Biochemist: The target is an HTH LytTR-type domain-containing protein from Eubacteriales, with this sequence: MKINHIKDNLINETNVNVITNDDNENDYIYIKELLTVHNSSIIGKDLDTNKEIKVKDKDIIYFETYGRDVCFTTIENKLLIIKISMKRLEEILSRRNYFIKVNKNTIINVKHIEEISYHSNMRFQVILSNQYKQVVNRSYFRDFKKSIEEEYNQ

The starting design is a 90-residue minibinder: IRVYLHGVNGKDFVDFMLDASRKVLKNLKDSGDDSAATQAEKKATRDFMAALKEAVRRYGGDEKKLIAELNDILTDNPVTLFRAMLAAMQ

Predicted structure:
Amino acid sequence: MKINHIKDNLINETNVNVITNDDNENDYIYIKELLTVHNSSIIGKDLDTNKEIKVKDKDIIYFETYGRDVCFTTIENKLLIIKISMKRLEEILSRRNYFIKVNKNTIINVKHIEEISYHSNMRFQVILSNQYKQVVNRSYFRDFKKSIEEEYNQ
Amino acid sequence: IRVYLHGVNGKDFVDFMLDASRKVLKNLKDSGDDSAATQAEKKATRDFMAALKEAVRRYGGDEKKLIAELNDILTDNPVTLFRAMLAAMQ
Repeated sequence: MKINHIKDNLINETNVNVITNDDNENDYIYIKELLTVHNSSIIGKDLDTNKEIKVKDKDIIYFETYGRDVCFTTIENKLLIIKISMKRLEEILSRRNYFIKVNKNTIINVKHIEEISYHSNMRFQVILSNQYKQVVNRSYFRDFKKSIEEEYNQ
Repeated sequence: IRVYLHGVNGKDFVDFMLDASRKVLKNLKDSGDDSAATQAEKKATRDFMAALKEAVRRYGGDEKKLIAELNDILTDNPVTLFRAMLAAMQ
């Protein structure tokens, strides 16, 4: 990947041009998401309007796998698509400690947890601000505890 | 965040949590770490255990009241709860 810097004192805002062919078009998606992370927001495509929408992190409730891609749900109950893998999303979100993975298919925003219920046999469910329920898988308990500690005992 | 029990017996939950909390204290003792953070974790775990024992002593004859008290204890101590859960997995 080549990076060129062009200085032009006549422009009003920084431009980023991403030039790809059919074989490396996914580099554009990745670069777009990296730039979005820098501003504490995520860009997704609204399936109803086919428009890209920038959503602040605070307004994202959870991410979930969507075929080979991921989707996320907002506080307005909009479903948006990101054309990346869950693994790639985890890399992008790695420095945002309020997004935590709770099972193989789901990343939640801890700031949107309203309730935690304990069921027998060490089963936990979280209830999110849109009343959606997610299971906290036992293999994620250590990360879950750490995130709760960081967000609520600061 | 509100933490609550769903479909579990209160006394059985307390017995489970007391055993798990004893494992937490054993693990902290075995670490040999005398840091302020470790001492705070020991204190929080002992206080959690004391609250659970007191809830059973006061409300053990009234399952509805016992569950309500346990929910308040868990809501006030979510980190301690999950520390105990992690120890129980060992």

How does it sit on the target?

Structural biologist: Its first strand pairs with the target's strand through backbone hydrogen bonds to E114, I116 and Y118. Its fourth helix lies across target M122 and F124 and the helix bearing F141, K145 and I148. All structures and binding outcomes here are computed, not measured. Positions up to 90 refer to the binder, and those above 100 to the target.

Biochemist: Trial 1 is F16I/M85L. What do the original residues touch, and what happens?

Structural biologist: F16, in the first helix, rests on M122, while M85, in the fourth, sits among Y118, M122, F124 and F141. The pair is disfavored by the calculation, so the start remains our baseline. I16 hardly reaches M122, and L85 keeps the aromatic neighbors but loses M122. The shorter, branched side chains may cover that methionine less well.

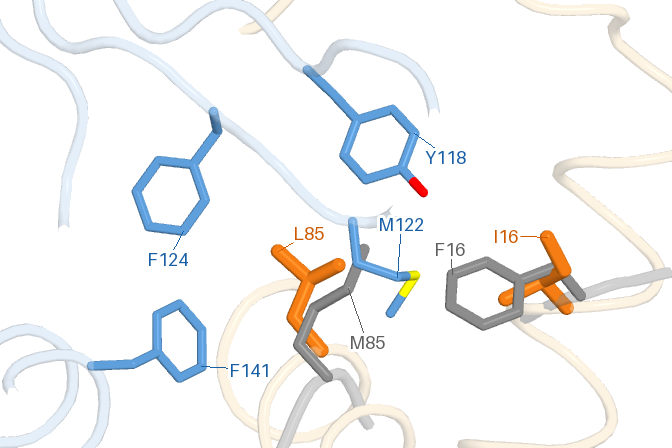
M85L and F16I beside target Y118, M122, F124 and F141, with old side chains gray, new ones orange and target residues blue. These views use one predicted model apiece and draw its polar contacts as dashes; the discussion ignores those that don't recur across predictions.

Biochemist: Trial 2 is R2V/F82S. R2 pairs with the target strand, and F82 lies against F124, F144 and K145. How does it fare?

Structural biologist: It is expected to be a far weaker binder and is dropped. V2 preserves the backbone bonds, but S82 touches only K145. Putting a small hydroxyl group where a ring covered hydrophobic surface is the likelier cost, though the mutations are not separated.

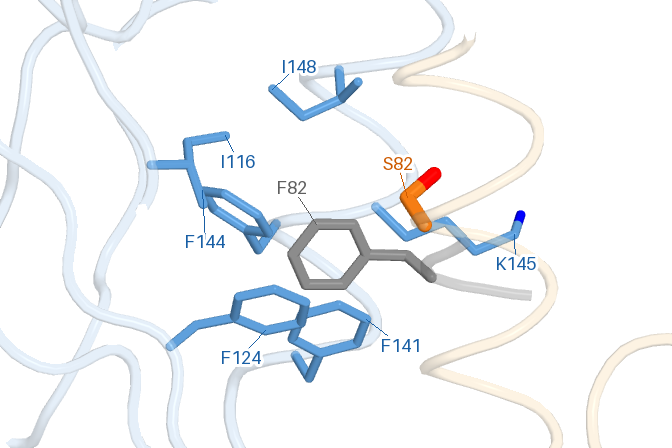
F82S with target F124, F141, F144, K145 and I148.

Biochemist: In trial 3, Y4K/L86D replaces a strand tyrosine lying over E115, I116 and S117, and a helix leucine touching F141, R142 and K145. What follows?

Structural biologist: This is predicted to be advantageous and becomes the baseline. K4 forms a salt bridge with E115, and D86 with K145. Bridges also appear from R2 to E115 and from R83 to E149. Matching the charges around the hydrophobic patch probably helps, but neither mutation can take the credit alone.

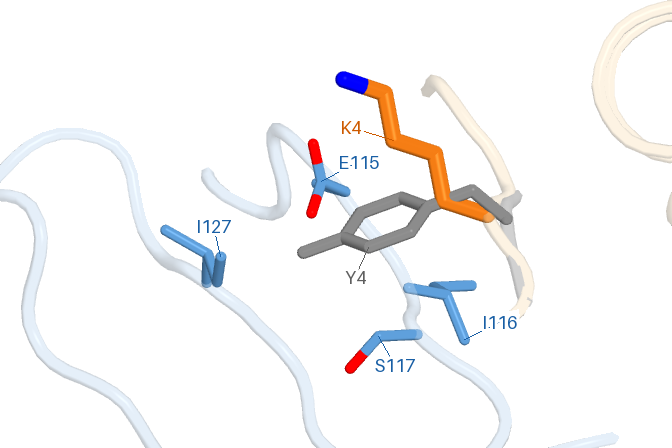
Y4K next to target E115, I116 and S117.

Biochemist: What about trial 4, I1L/M85E? I1 touches I113, E115, I116 and Y152, and M85 still has its mostly aromatic surroundings.

Structural biologist: The combination is expected to hurt, so the baseline stands. L1 loses E115, and E85 loses Y118 while gaining a salt bridge to K145. That bridge may not repay the cost of stripping water from a carboxylate among hydrophobic residues, although L1 could also contribute.

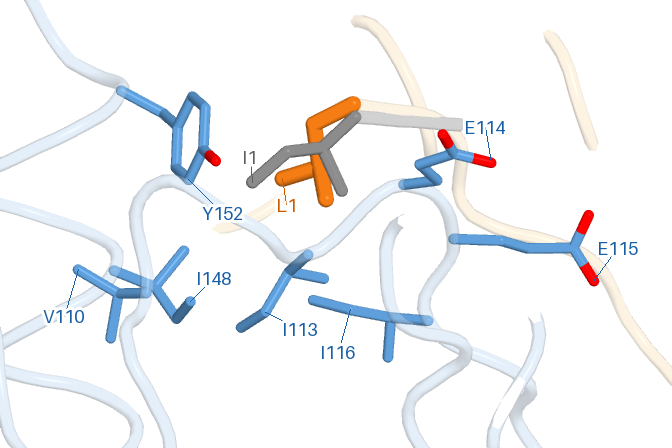
I1L among target I113, E115, I116 and Y152.

Biochemist: Trial 5 makes V3I/H6Q in the strand, where V3 grazes I116, and H6 meets H119 and bonds to the Y118 backbone. What is predicted?

Structural biologist: The pair is predicted to be tolerated, with no clear change, and is not kept. I3 still only grazes I116, and Q6 does what histidine did. Strand pairing uses the backbone, which may explain the indifference.

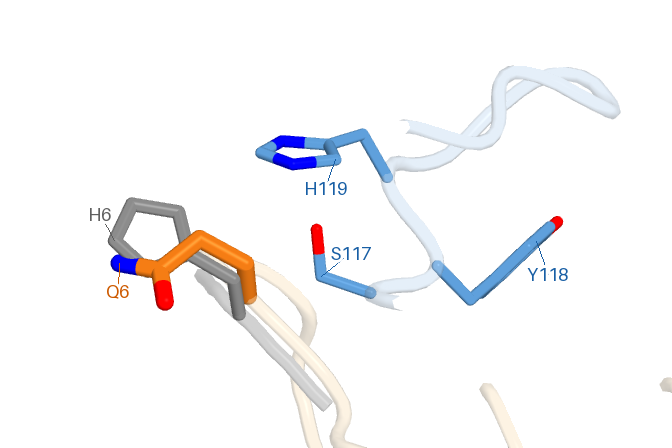
H6Q alongside target S117, Y118 and H119.

Biochemist: Trial 6 is F16L/A88G. F16 rests on M122, which A88 only brushes from the fourth helix. Does it matter?

Structural biologist: The calculation is about neutral, and the baseline stays. L16 keeps the M122 contact, binder M17 joins it, and G88 remains marginal. An aromatic ring seems unnecessary at position 16.

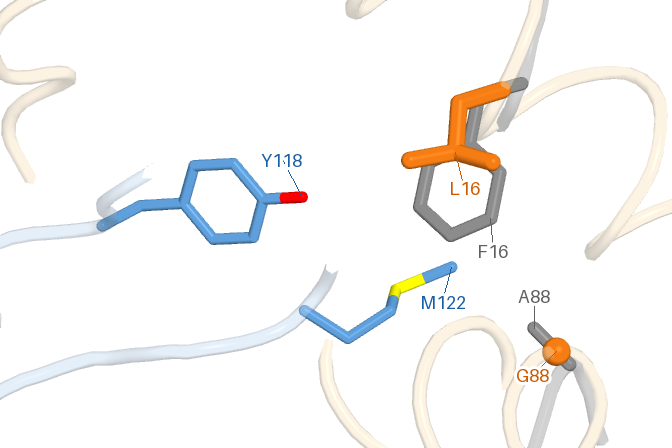
F16L and A88G near target Y118 and M122.

Biochemist: And trial 7, R2L/L5Y? R2 now bridges to E115, and L5 leans on Y118.

Structural biologist: That is predicted to be damaging and is set aside. L2 keeps the strand pairing and touches E115, but cannot form the salt bridge. Y5 still meets Y118, while binder V8 loses Y118 and S120. Either the missing charge or a bulkier ring disturbing the nearby loop could be responsible.

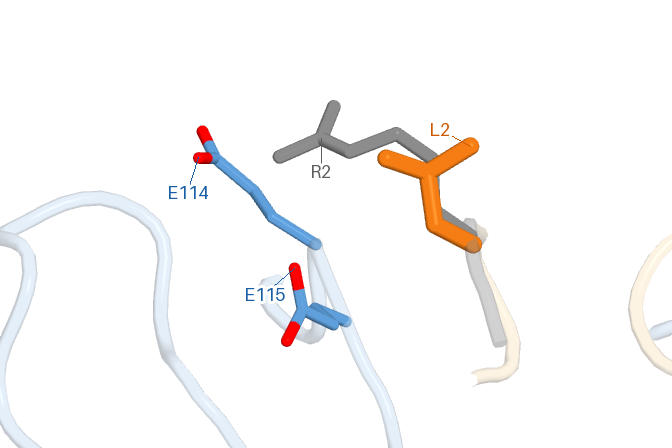
R2L beside target E114 and E115.

Biochemist: Trial 8 puts P78V/L81F in the fourth helix. In this baseline P78 touches Y152, and L81 has no consistent target partner. What comes of it?

Structural biologist: It is favored by the calculation, and both mutations carry forward. V78 retains Y152, and F81 reaches F124. The larger ring plausibly fills space against the target's phenylalanine, though replacing proline may also alter the local helix backbone.

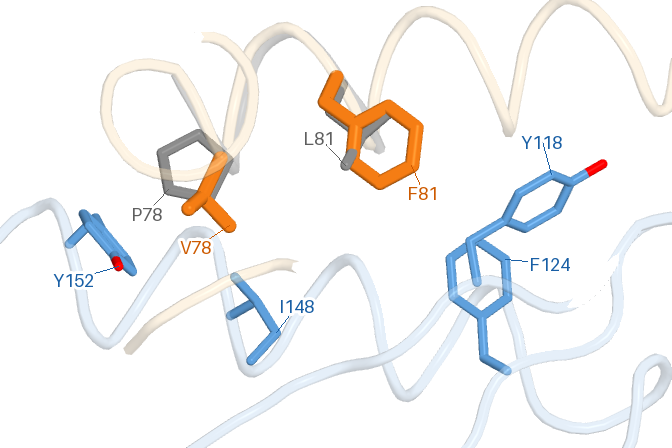
P78V and L81F with target Y118, F124, I148 and Y152.

Biochemist: Trial 9 combines V3I/F82L. V3 scarcely reaches I116, whereas F82 now contacts I116, F124, F141, F144, K145 and I148. What is the result?

Structural biologist: This variant is expected to be a stronger binder and becomes the baseline. I3 now settles against I116. L82 keeps F141, K145 and I148, while R83 gains packing against E149, D86 against F141, and M89 against F124. A smaller hydrophobic residue may let the helix seat differently. V3I made no evident difference alongside H6Q, so any benefit from it may depend on its neighbors.

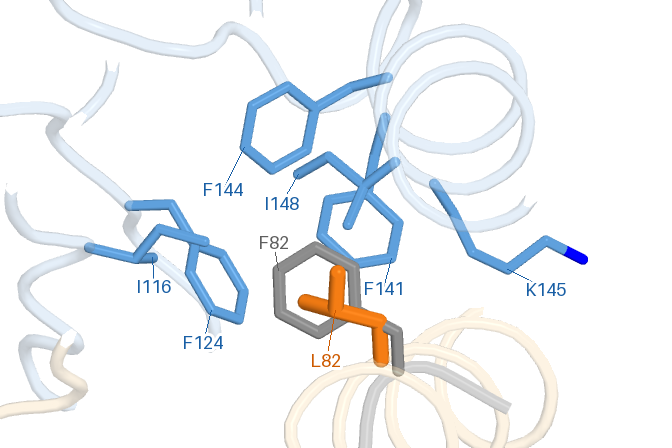
F82L amid target I116, F124, F141, F144, K145 and I148.

Biochemist: Trial 10 is F16M/T80V, changing the M122 contact and a fourth-helix threonine with no regular partner on the target. Any effect?

Structural biologist: It is expected neither to help nor to hurt, and is not adopted. M16 touches Y118 in place of M122, and V80 stays out of steady contact. One peripheral contact apparently substitutes for another.

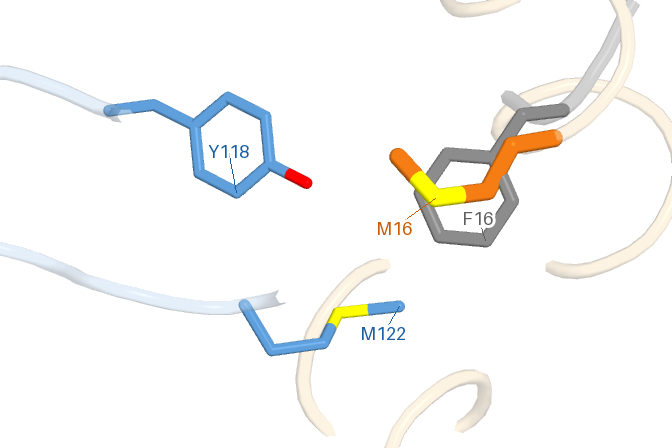
F16M near target Y118 and M122.

Biochemist: Trial 11 is K4N/L82K. K4 bridges to E115, and L82 lies against F141, K145 and I148. How does it compare?

Structural biologist: It is strongly disfavored by the calculation and discarded. No reliable bound arrangement emerges, so new contacts cannot be described. Judging from the baseline, asparagine would forfeit a salt bridge, and lysine would put charge on a hydrophobic patch beside the positive K145.

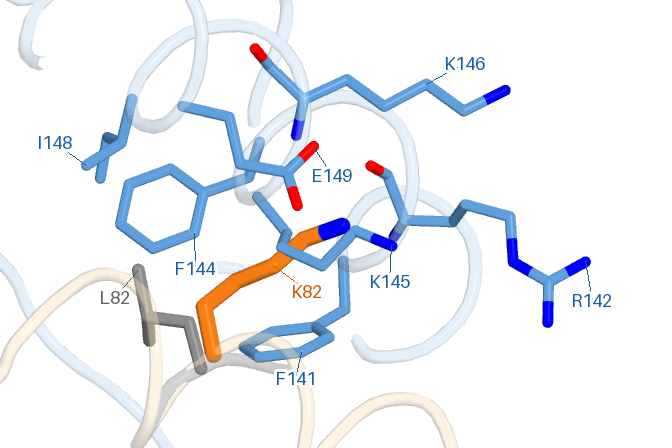
L82K laid onto the earlier design's pose, with target F141, F144, K145 and I148.

Biochemist: In trial 12, R2H/M89L changes the arginine bridging to E115 and a fourth-helix methionine touching M122, F124, R138 and F141. What happens?

Structural biologist: The pair is predicted to be tolerated, without displacing the baseline. H2 keeps the backbone bonds but not the bridge, and L89 loses only F124. The position 2 bridge therefore looks dispensable, which makes its loss alone a doubtful explanation for trial 7.

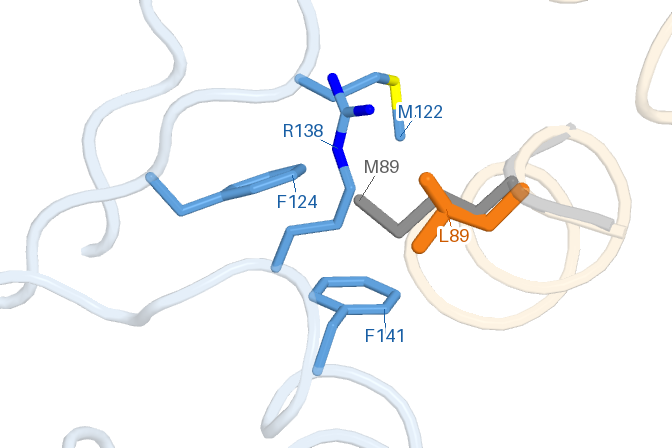
M89L against target M122, F124, R138 and F141.

Biochemist: Trial 13 is L82D/M89I, at the leucine against F141, K145 and I148, and that same methionine. What is the prediction?

Structural biologist: It is predicted to be severely damaging and is rejected. The binder's placement is too uncertain to assign contacts. I suspect the cost of burying aspartate, since serine and lysine at 82 also accompany large setbacks, but each comes with a second mutation.

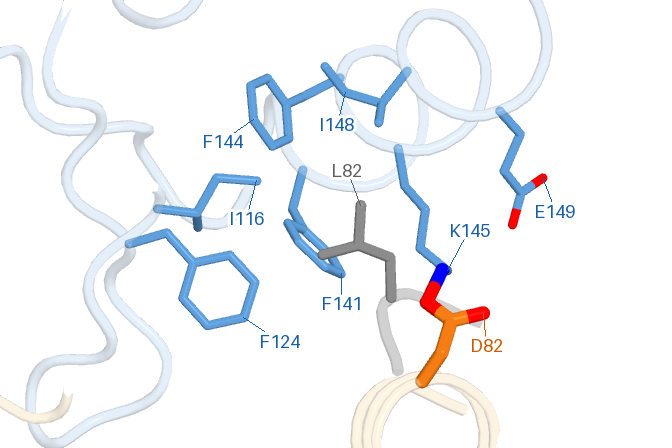
L82D superimposed on the earlier design's pose, with target F124, F141, K145 and I148.

Biochemist: What of trial 14, I1V/V8T? I1 contacts I113, E115, I116 and Y152, and V8, in a loop, contacts Y118 and S120.

Structural biologist: Predicted binding is about unchanged, so the baseline holds. V1 no longer reaches Y152, and T8 has no persistent target contact. These contacts at either end of the strand seem to contribute little.

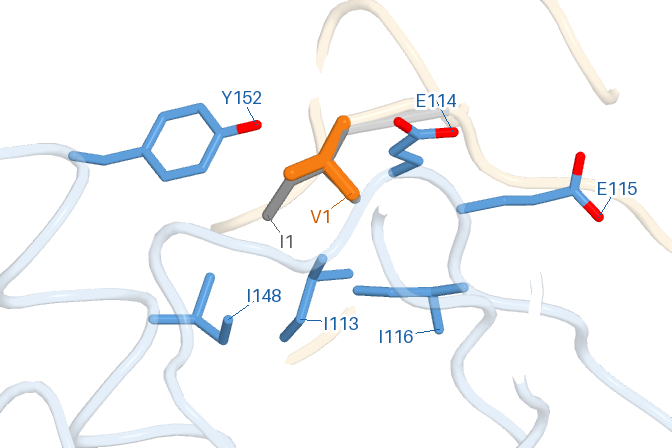
I1V with target I113, E115, I116 and Y152.

Biochemist: Trial 15, K4R/M89Q, alters the lysine paired with E115 and the methionine spanning M122, F124, R138 and F141. How does that go?

Structural biologist: It is neither favored nor disfavored by the calculation, and is not retained. R4 keeps its backbone bonds and touches E115 without a salt bridge, while Q89 keeps only M122. F16 also loses M122, and Q90 its hydrogen bond to R142. The contacts do not explain why these losses cost so little.

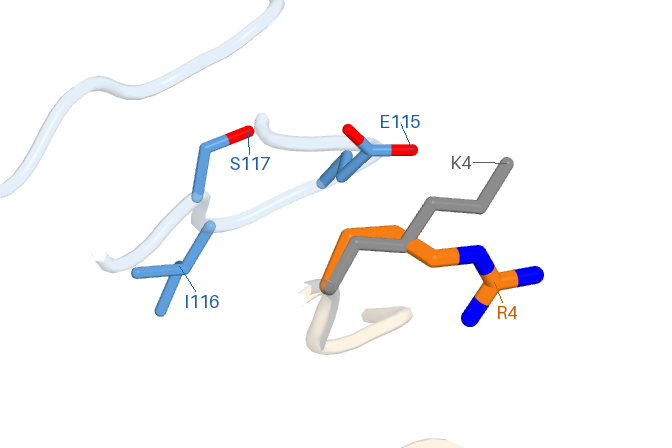
K4R beside target E115, I116 and S117.

Biochemist: Trial 16 is F13Y/F16L in the first helix, where F13 meets Y118 and F16 meets M122. What changes?

Structural biologist: Very little: the mutations are predicted to be tolerated, and the baseline remains. Both new residues keep those partners, suggesting room for a hydroxyl at 13 and, again, no need for a ring at 16.

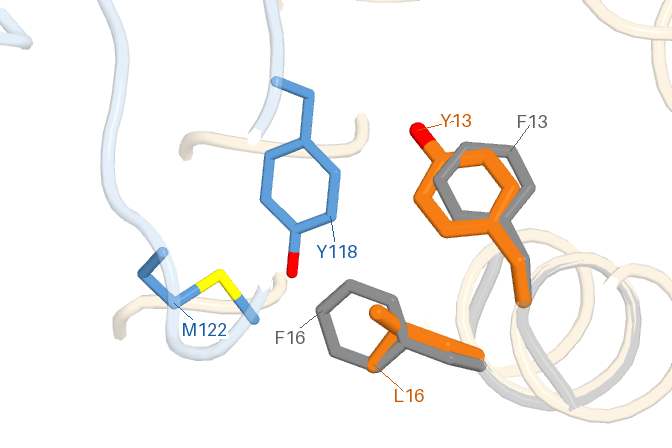
F16L and F13Y next to target Y118 and M122.

Biochemist: Trial 17 is H6F/F16G. H6 lies against S117 and H119 and pairs with Y118, while F16 covers M122. What is the outcome?

Structural biologist: It is expected to bind about as well as the baseline, which is kept. F6 reproduces the histidine's contacts, and G16 makes no lasting contact with the target. The side chain at 16 appears to matter little to the interface, unless F6 masks its loss.

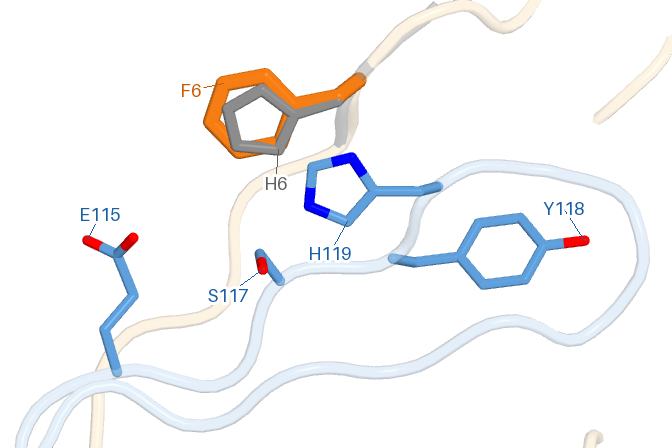
H6F alongside target S117, Y118 and H119.

Biochemist: Which design ranks best overall?

Structural biologist: The one from trial 9, carrying V3I/Y4K/P78V/L81F/F82L/L86D. It is expected to be a far stronger binder than the start, and its interface is modelled with confidence. Its sequence is: IRIKLHGVNGKDFVDFMLDASRKVLKNLKDSGDDSAATQAEKKATRDFMAALKEAVRRYGGDEKKLIAELNDILTDNVVTFLRAMDAAMQ

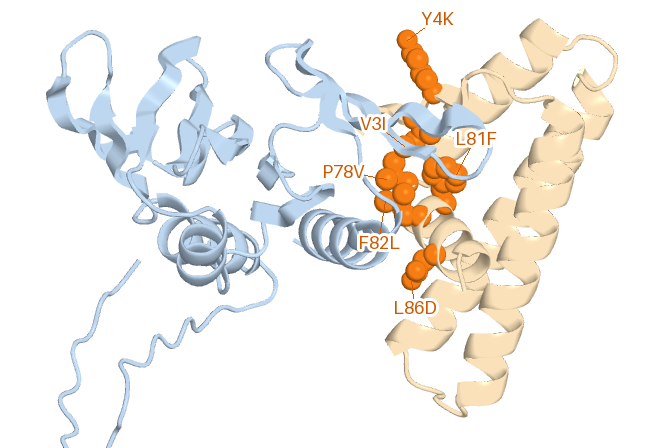
The whole final complex, with the target pale blue, the binder pale orange and side chains that differ from the start as orange spheres.

Biochemist: So what does this target want from a binder?

Structural biologist: The predictions favor a strand that pairs with target E114, I116 and Y118 through the backbone of binder positions 2, 4 and 6, with aliphatic side chains at 1, 3 and 5. Beside it, they favor a helix with a hydrophobic face: valine at 78 against Y152, phenylalanine at 81 against F124, leucine at 82 against F141 and I148, and methionine at 85 reaching Y118 and M122. Complementary charges line the edges, with lysine or arginine at 4 near E115, arginine at 83 near E149, and aspartate at 86 near R142 and K145. Positions 6, 16 and 89 accept a range of side chains.

Because the mutations come in pairs, these individual preferences are inferences. The predictions argue most strongly against a polar or charged residue at 82, and more tentatively against leucine or glutamate at 85, tyrosine at 5, or an aliphatic residue at 2. Charge seems to suit the rim of this site, while the center favors hydrophobic side chains that fit.